User: The target is a YlbF family regulator from Phycisphaerae: MQGIENLLDQARRLGQSIAQNERVQAFFAARDAVHHDPSAQALLKDYMSHVDKLRGLEAGGKPIEVADKHRLGELEQAMAHNDPLKDLMRTQADYVELMTRVNQALEACLGGGEAAA

The starting antibody Fv, numbered sequentially along each chain, is: VH: DVQLQESGPSLVKPSQTLSLTCSVTGDSVTSDDWSWIRKFPGNRLEYMGYVRDSGSTVYNPSLKSRISITRDTSKNQYYLDLNSVTTEDTATYYCANVGGQYWGQGTLVTVSA VL: DIVLTQSPATLSVTPGNSVSLSCRASQSVRFYLHWYQQKSHESPRLLIKFRKQLESGIPSRFSGSGSGTDFTLSINSVETEDFGMYFCQQTGSSPYTFGGGTKLEIK

Folding the sequences together gives this model.
């Protein structure tokens, strides 16, 4: 009981340090920005909906029409110019890299110190 | 059309709790993140905090011990409680969605003996 | 907290002329900088989001630029309806903060 509480206290302190890291804060800001921006949300929804349509056509063995390819290109261009969506993709990748490295550091201490990534 | 309207007392005595209501029409209180912002005499704006669509809250650290933002989904309202007020809490209080697209008209609250 | 310093505090302009309003952040907010207009006895009105994106319904004479710590709101050919207070706001770091405002008034 008390030994577990000490581990949880250390985990909370580590969590607080992670939350203050600039990569993590940049990711949170981008996530919140997309969440709070109706145009970014609408664009993301349109893109995902169109991608699902194209996947359905492929699964059904149906051809993808020229108009469908043009629409995909328009959505991809719009996403590349939507600053909060572009930022979310970049900051999410940075966040995942950081968390991977944190997890690897923990694993190294648990007796897997010679383990590769 | 989304509309927000603040309501509550215009005069509050020092040491009491300032309690305000924002009524939301045209959208569900669970469909957006909703904030309280205040404007002091002299045109200084302060972002007080907000409640997320999940129900979790984010507070300005300067107010953390005194502020509470809650909501009532059945009434489609959200609330501000600010404890232990002083005359320095005299301001016009606005409710708004966090994205800033919709604002209430603002309500002046004076804190005076 | 990130401090946003707006300058000038007051800007007098003759209708038809163009103006630029400055917002400087104490540390980088990258592009998470927004502009609001507030006229007397009205609520704030979102003009520009993410430094340069015009909000729906806002006239194209408004534009925004900048990044990091230095941002500008530009109004091309000021109209009489544009007079009032202008505030910048940052959402790059918690807590969100506002600038002290610039009053745009008729010369």

Model: Every structure and binding outcome here is computed, not measured.

User: Do light F31Y and Y32K together favour or disfavour binding?

Model: They disfavour predicted binding. Light Phe31 rests against target Asp83, Pro84 and Asp87, while light Tyr32 covers target Ala29, Ala30 and Ala33 and hydrogen-bonds to Asp87. The variant cannot be placed reliably, but lysine probably covers those alanines poorly. The starting design remains the incumbent.

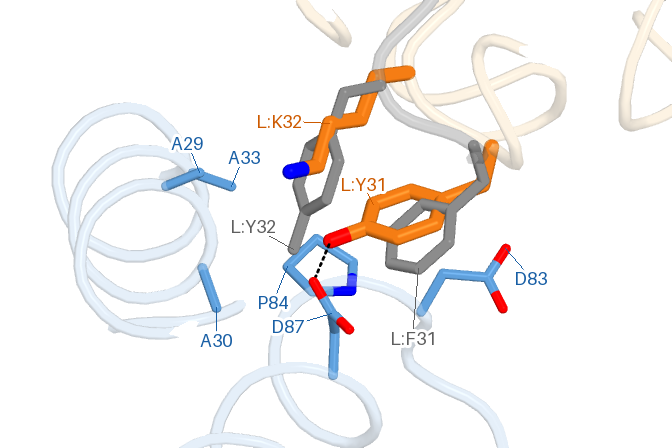
Light F31Y and Y32K, with old side chains gray, new ones orange, and target residues, including Ala33 and Asp87, blue. Dashes in these pictures mark polar contacts in a single prediction; some don't hold up in repeat predictions, and the text doesn't count them.

User: Say we make light F31Q and K49I. Gain, loss or no real change?

Model: A large predicted loss. Isoleucine cannot reproduce the salt bridge from light framework Lys49 to target Asp37, and glutamine lacks the ring of light Phe31. Either could matter, and the new contacts are uncertain.

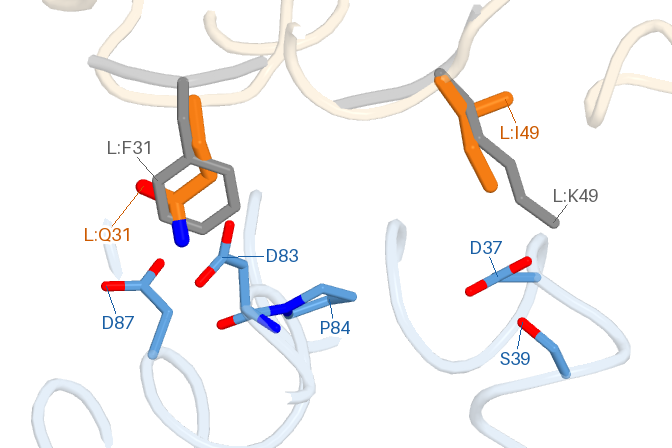
Light F31Q and K49I, overlaid on the incumbent's pose near target Asp37 and Pro84.

User: Is weaker binding expected with heavy G99S and light F31K?

Model: Yes, much weaker binding is predicted. Heavy Gly99 in CDR-H3 only grazes target His36. No dependable pose emerges, though serine might constrain the loop, and lysine gives up aromatic packing against target Pro84.

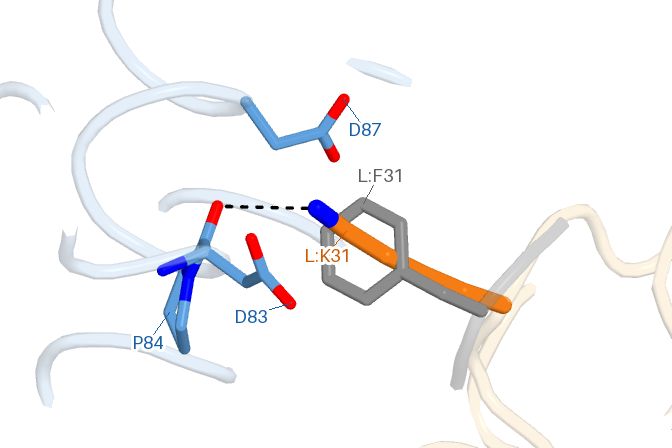
Light F31K beside target Asp83, Pro84 and Asp87.

User: Is light F31S with F50Y enhancing, neutral or detrimental for affinity?

Model: Detrimental, as modelled. Light Phe50 in CDR-L2 lies against target Ala33, Asp37 and Pro84, sharing the proline with light Phe31. Removing one ring and making the other more polar may spoil that patch, although the variant's placement is unclear.

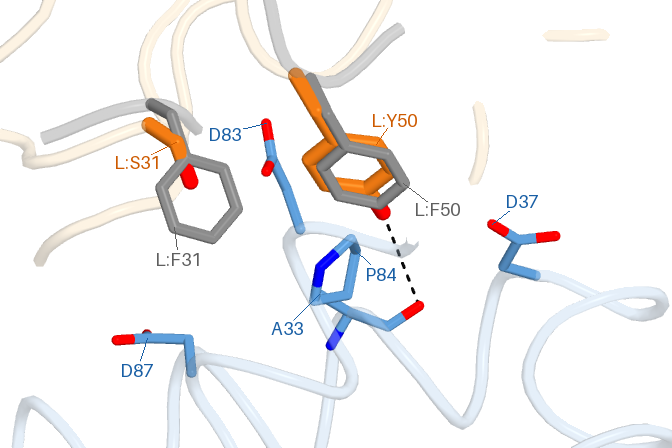
Light F31S and F50Y around target Ala33, Asp37 and Pro84.

User: Would you expect heavy D53N and V98I to loosen the binder's hold?

Model: Yes, it is expected to loosen greatly. Heavy Asp53 hydrogen-bonds to target His35, and heavy Val98 leans on target His36. Lost charge or added bulk could disturb these contacts, but there is no trustworthy geometry to decide between them.

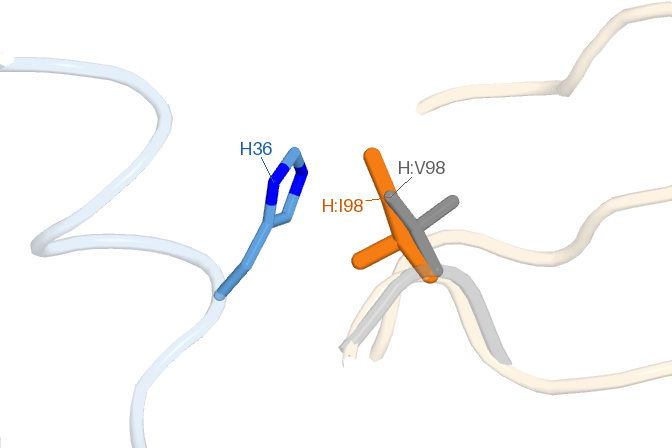
Heavy V98I, overlaid on the incumbent's pose beside target His36.

User: Do heavy D33K and light F31Y weaken or strengthen the association?

Model: They weaken it sharply in the prediction. Heavy Asp33 in CDR-H1 hydrogen-bonds to target His35 and His36, and a charged lysine cannot accept such bonds. That is only a plausible cause, since the pose is unresolved and light Phe31 changes too.

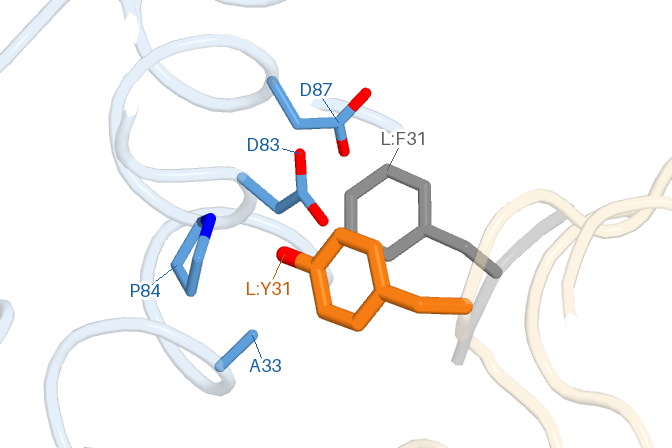
Light F31Y near target Asp83, Pro84 and Asp87.

User: Is binding favoured or disfavoured by heavy D33W with light R30K?

Model: It is predicted to be disfavoured. Tryptophan replaces the carboxylate beside the target histidines with a bulky ring. Lysine keeps the charge of light Arg30, which touches target Ala26 and pairs with Asp87, but shortens its reach. Where either new side chain settles is uncertain.

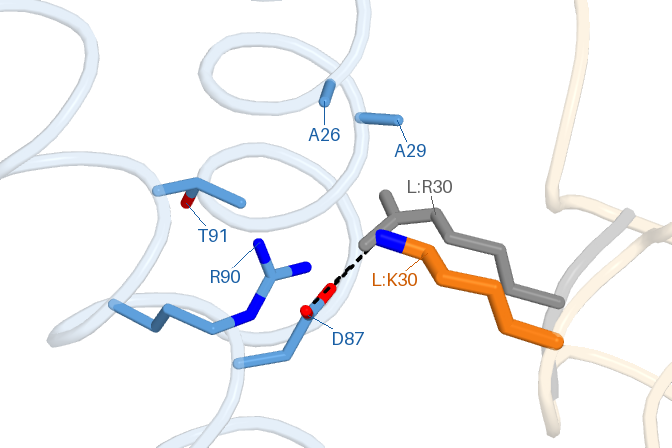
Light R30K near target Ala26, Asp87 and Arg90.

User: Suppose this round brings heavy G99S and light R51I. Gain, loss or neither?

Model: A large computed loss. Heavy Gly99 merely brushes target His36, as light Arg51 does target Asp83. These faint contacts do not explain the result, and the variant has no reliable pose.

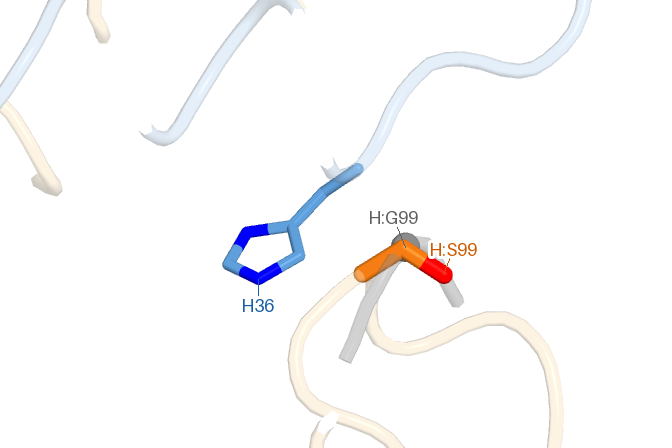
Heavy G99S beside target His36.

User: Is heavy V98A with light S94R expected to bind less well than the incumbent?

Model: No, better binding is predicted, and this becomes the incumbent. Light Ser94 in CDR-L3 has no lasting contact, whereas arginine forms a salt bridge with target Asp32, despite the like charge of target Arg31 nearby. Heavy Ala98 still meets target His36. Heavy Tyr50 gains a hydrogen bond to target Asp32, and heavy Gln101 one to the backbone of target His36. The smaller alanine may allow closer seating, but the two changes cannot be credited separately.

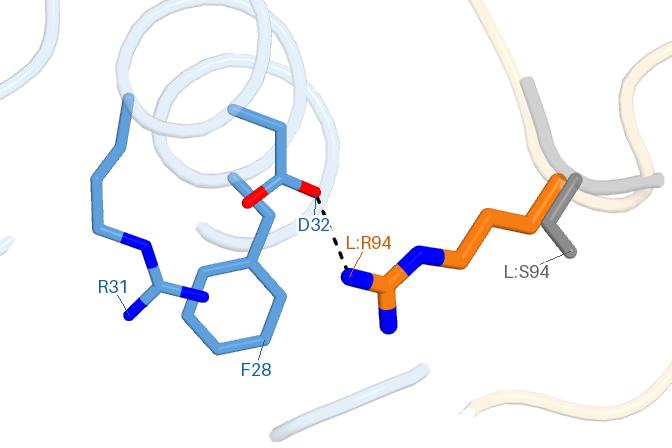
Light S94R near target Phe28, Arg31 and Asp32.

User: How would you classify light Y32M with R94M: enhancing, neutral or detrimental?

Model: Strongly detrimental to predicted affinity. Methionine can replace neither the hydrogen bond from light Tyr32 to target Asp87 nor the salt bridge from light Arg94 to target Asp32. Both losses may count, though no clear arrangement emerges.

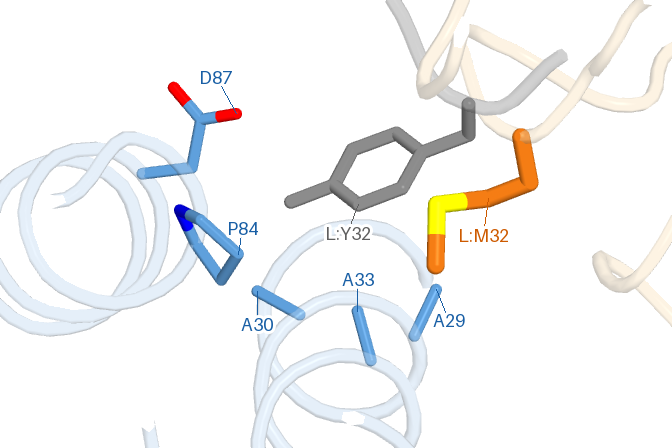
Light Y32M among target Ala29, Ala30, Ala33 and Asp87.

User: Would light T91H and Y96G loosen the hold?

Model: Yes, the modelled hold loosens. At light position 91, histidine skims target Ala29 just as threonine does. Glycine loses the slight contact of light Tyr96 with target Asp32 and His36. The ring may also support CDR-L3, but the contacts alone explain little.

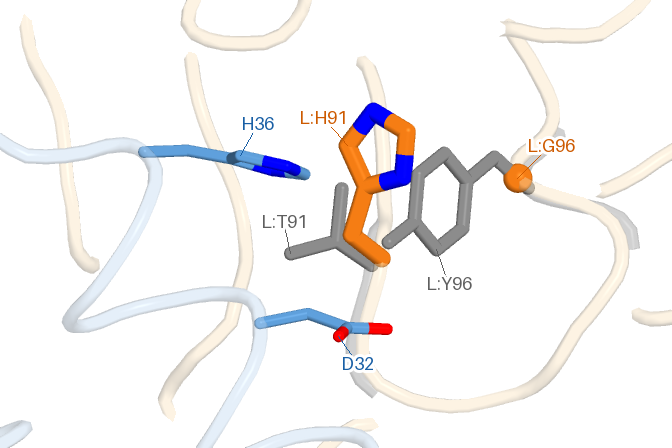
Light T91H and Y96G with target Asp32 and His36.

User: Is the association weaker or stronger with light R30H and Y32W?

Model: Far weaker, by prediction. Both CDR-L1 residues engage target Asp87 in the incumbent. Mostly neutral histidine is unlikely to keep the salt bridge, and tryptophan lacks tyrosine's hydroxyl. This is inference, as the variant's position is unsettled.

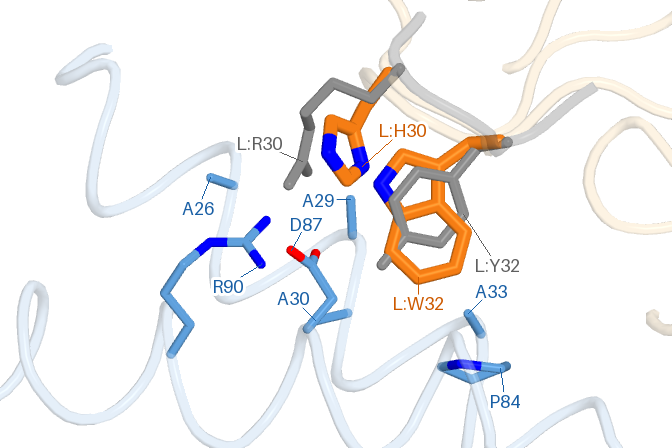
Light R30H and Y32W near target Ala26, Ala30 and Asp87.

User: Do heavy D33M and light R94I favour or disfavour binding?

Model: They strongly disfavour computed binding. Heavy Met33 lies against target Asp32, His35 and His36 but loses aspartate's hydrogen bonds, and light Ile94 gives up the bridge to target Asp32. Light Tyr32 also slips off target Ala29 and Ala30. Heavy Tyr50 gains packing with target Asp32, and light Arg51 a salt bridge to target Asp83, apparently without compensating.

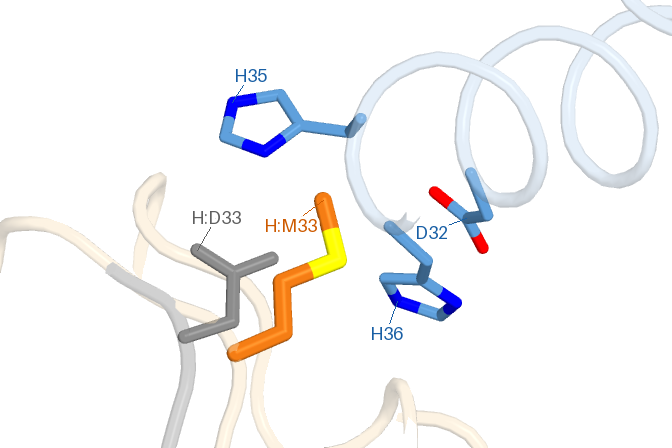
Heavy D33M beside target Asp32, His35 and His36.

User: Say we introduce light R30Y and F50T. Gain, loss or no real change?

Model: A large loss is predicted. Light Tyr30 touches target Asp87 without arginine's charge pairing. Light Thr50 keeps target Pro84 but no longer reaches Ala33 or Asp37. A new salt bridge between light Arg51 and target Asp83 seems insufficient to offset this.

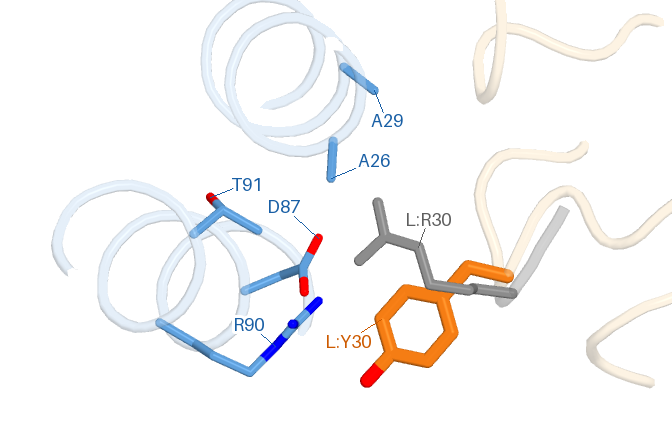
Light R30Y near target Ala26, Asp87 and Arg90.

User: Is poorer binding expected from heavy Y50E with light S93L?

Model: No, stronger binding is predicted, making this the incumbent. In CDR-H2, heavy Tyr50 hydrogen-bonds to target Asp32 and rests on His36, whereas glutamate hydrogen-bonds to that histidine. Light Leu93 reaches target Gln25, where serine has no stable contact. Light Arg30 gains a hydrogen bond to the backbone of target Ala26, and light Arg94 no longer sits close to target Arg31. Either change, or both, could be responsible.

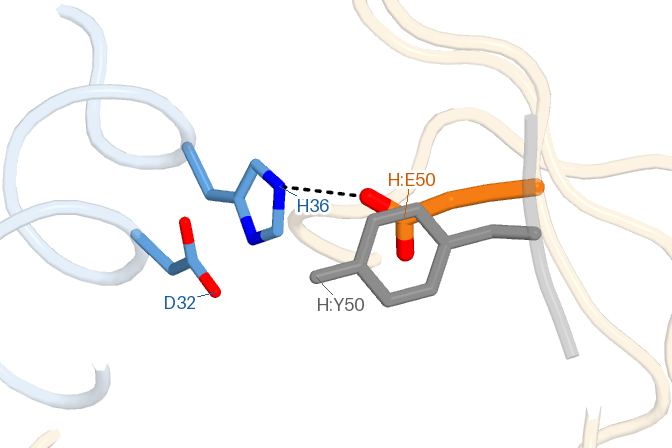
Heavy Y50E beside target Asp32 and His36.

User: Are light F31Y and F50W enhancing, neutral or detrimental?

Model: Severely detrimental in the prediction. Light Tyr31 adds a hydrogen bond to the backbone of target Asp83 but leaves Pro84. Light Trp50 loses target Ala33, and heavy Gln101 loses target Pro38. The larger side chains seem to fit this patch less well than the phenylalanines.

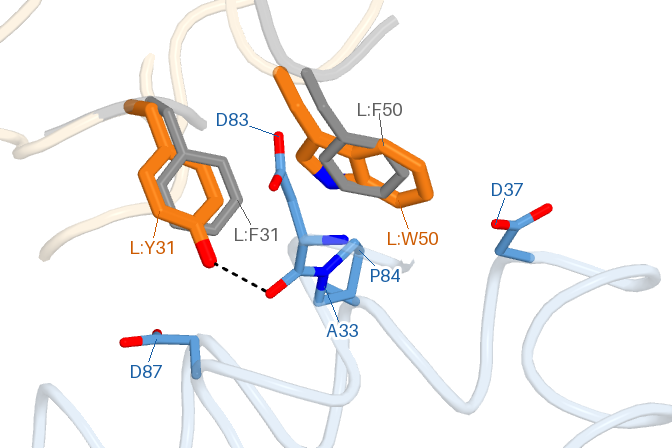
Light F31Y and F50W around target Ala33, Asp83 and Pro84.

User: Would you expect a looser hold with heavy A98T and light Y32K?

Model: Yes, a much looser one is expected. Threonine puts a branched side chain back beside target His36, and lysine removes the ring covering target Ala29, Ala30 and Ala33. With no reliable pose, neither can be singled out.

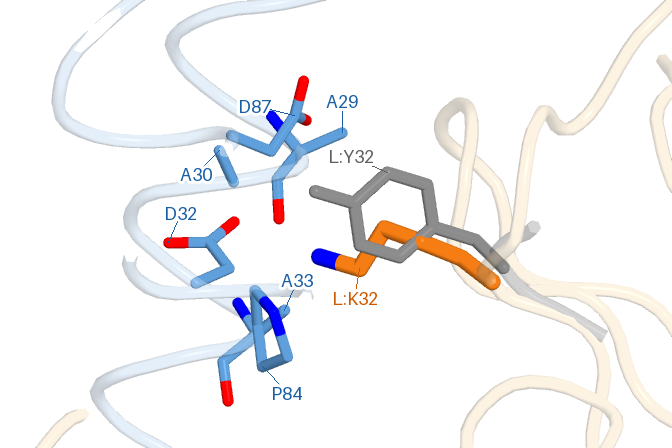
Light Y32K, overlaid on the incumbent's pose near target Ala29, Ala33 and Asp87.

User: Which design comes out best overall?

Model: The one carrying heavy V98A and Y50E with light S94R and S93L. It is predicted to bind far better than the start, with moderate confidence in its interface. Its sequence is: VH: DVQLQESGPSLVKPSQTLSLTCSVTGDSVTSDDWSWIRKFPGNRLEYMGEVRDSGSTVYNPSLKSRISITRDTSKNQYYLDLNSVTTEDTATYYCANAGGQYWGQGTLVTVSA VL: DIVLTQSPATLSVTPGNSVSLSCRASQSVRFYLHWYQQKSHESPRLLIKFRKQLESGIPSRFSGSGSGTDFTLSINSVETEDFGMYFCQQTGLRPYTFGGGTKLEIK

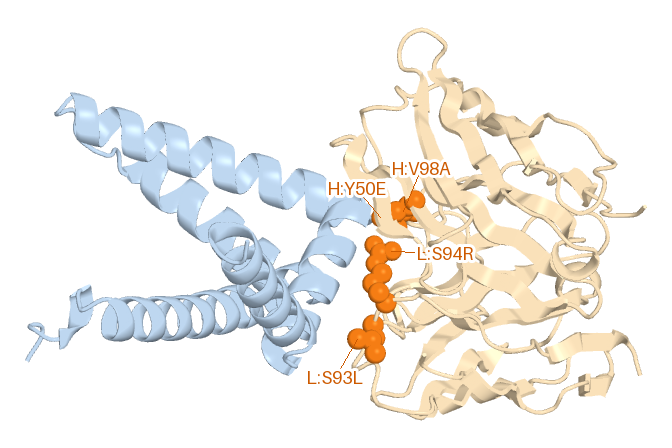
The whole final complex, with the target pale blue, the binder pale orange and side chains that differ from the start as orange spheres.

User: What does this target want from a binder?

Model: The predictions favour acidic hydrogen-bond partners for target His35 and His36, supplied by heavy Asp33, Glu50 and Asp53, with a small heavy Ala98 alongside. They favour positive side chains opposite the target's aspartates: light Arg30 for Asp87, light Lys49 for Asp37, and light Arg94 and heavy Arg52 for Asp32. The aromatic light Phe31, Tyr32 and Phe50 cover the target's helical alanines and Pro84, while light Leu93 adds packing at target Gln25 and light Tyr96 at target His36.

Because changes come in pairs, each position's role remains an inference. Still, the predictions argue against resizing or replacing those rings, trading salt bridges or the hydrogen bonds to the histidines for nonpolar contact, and adding bulk at heavy positions 98 and 99.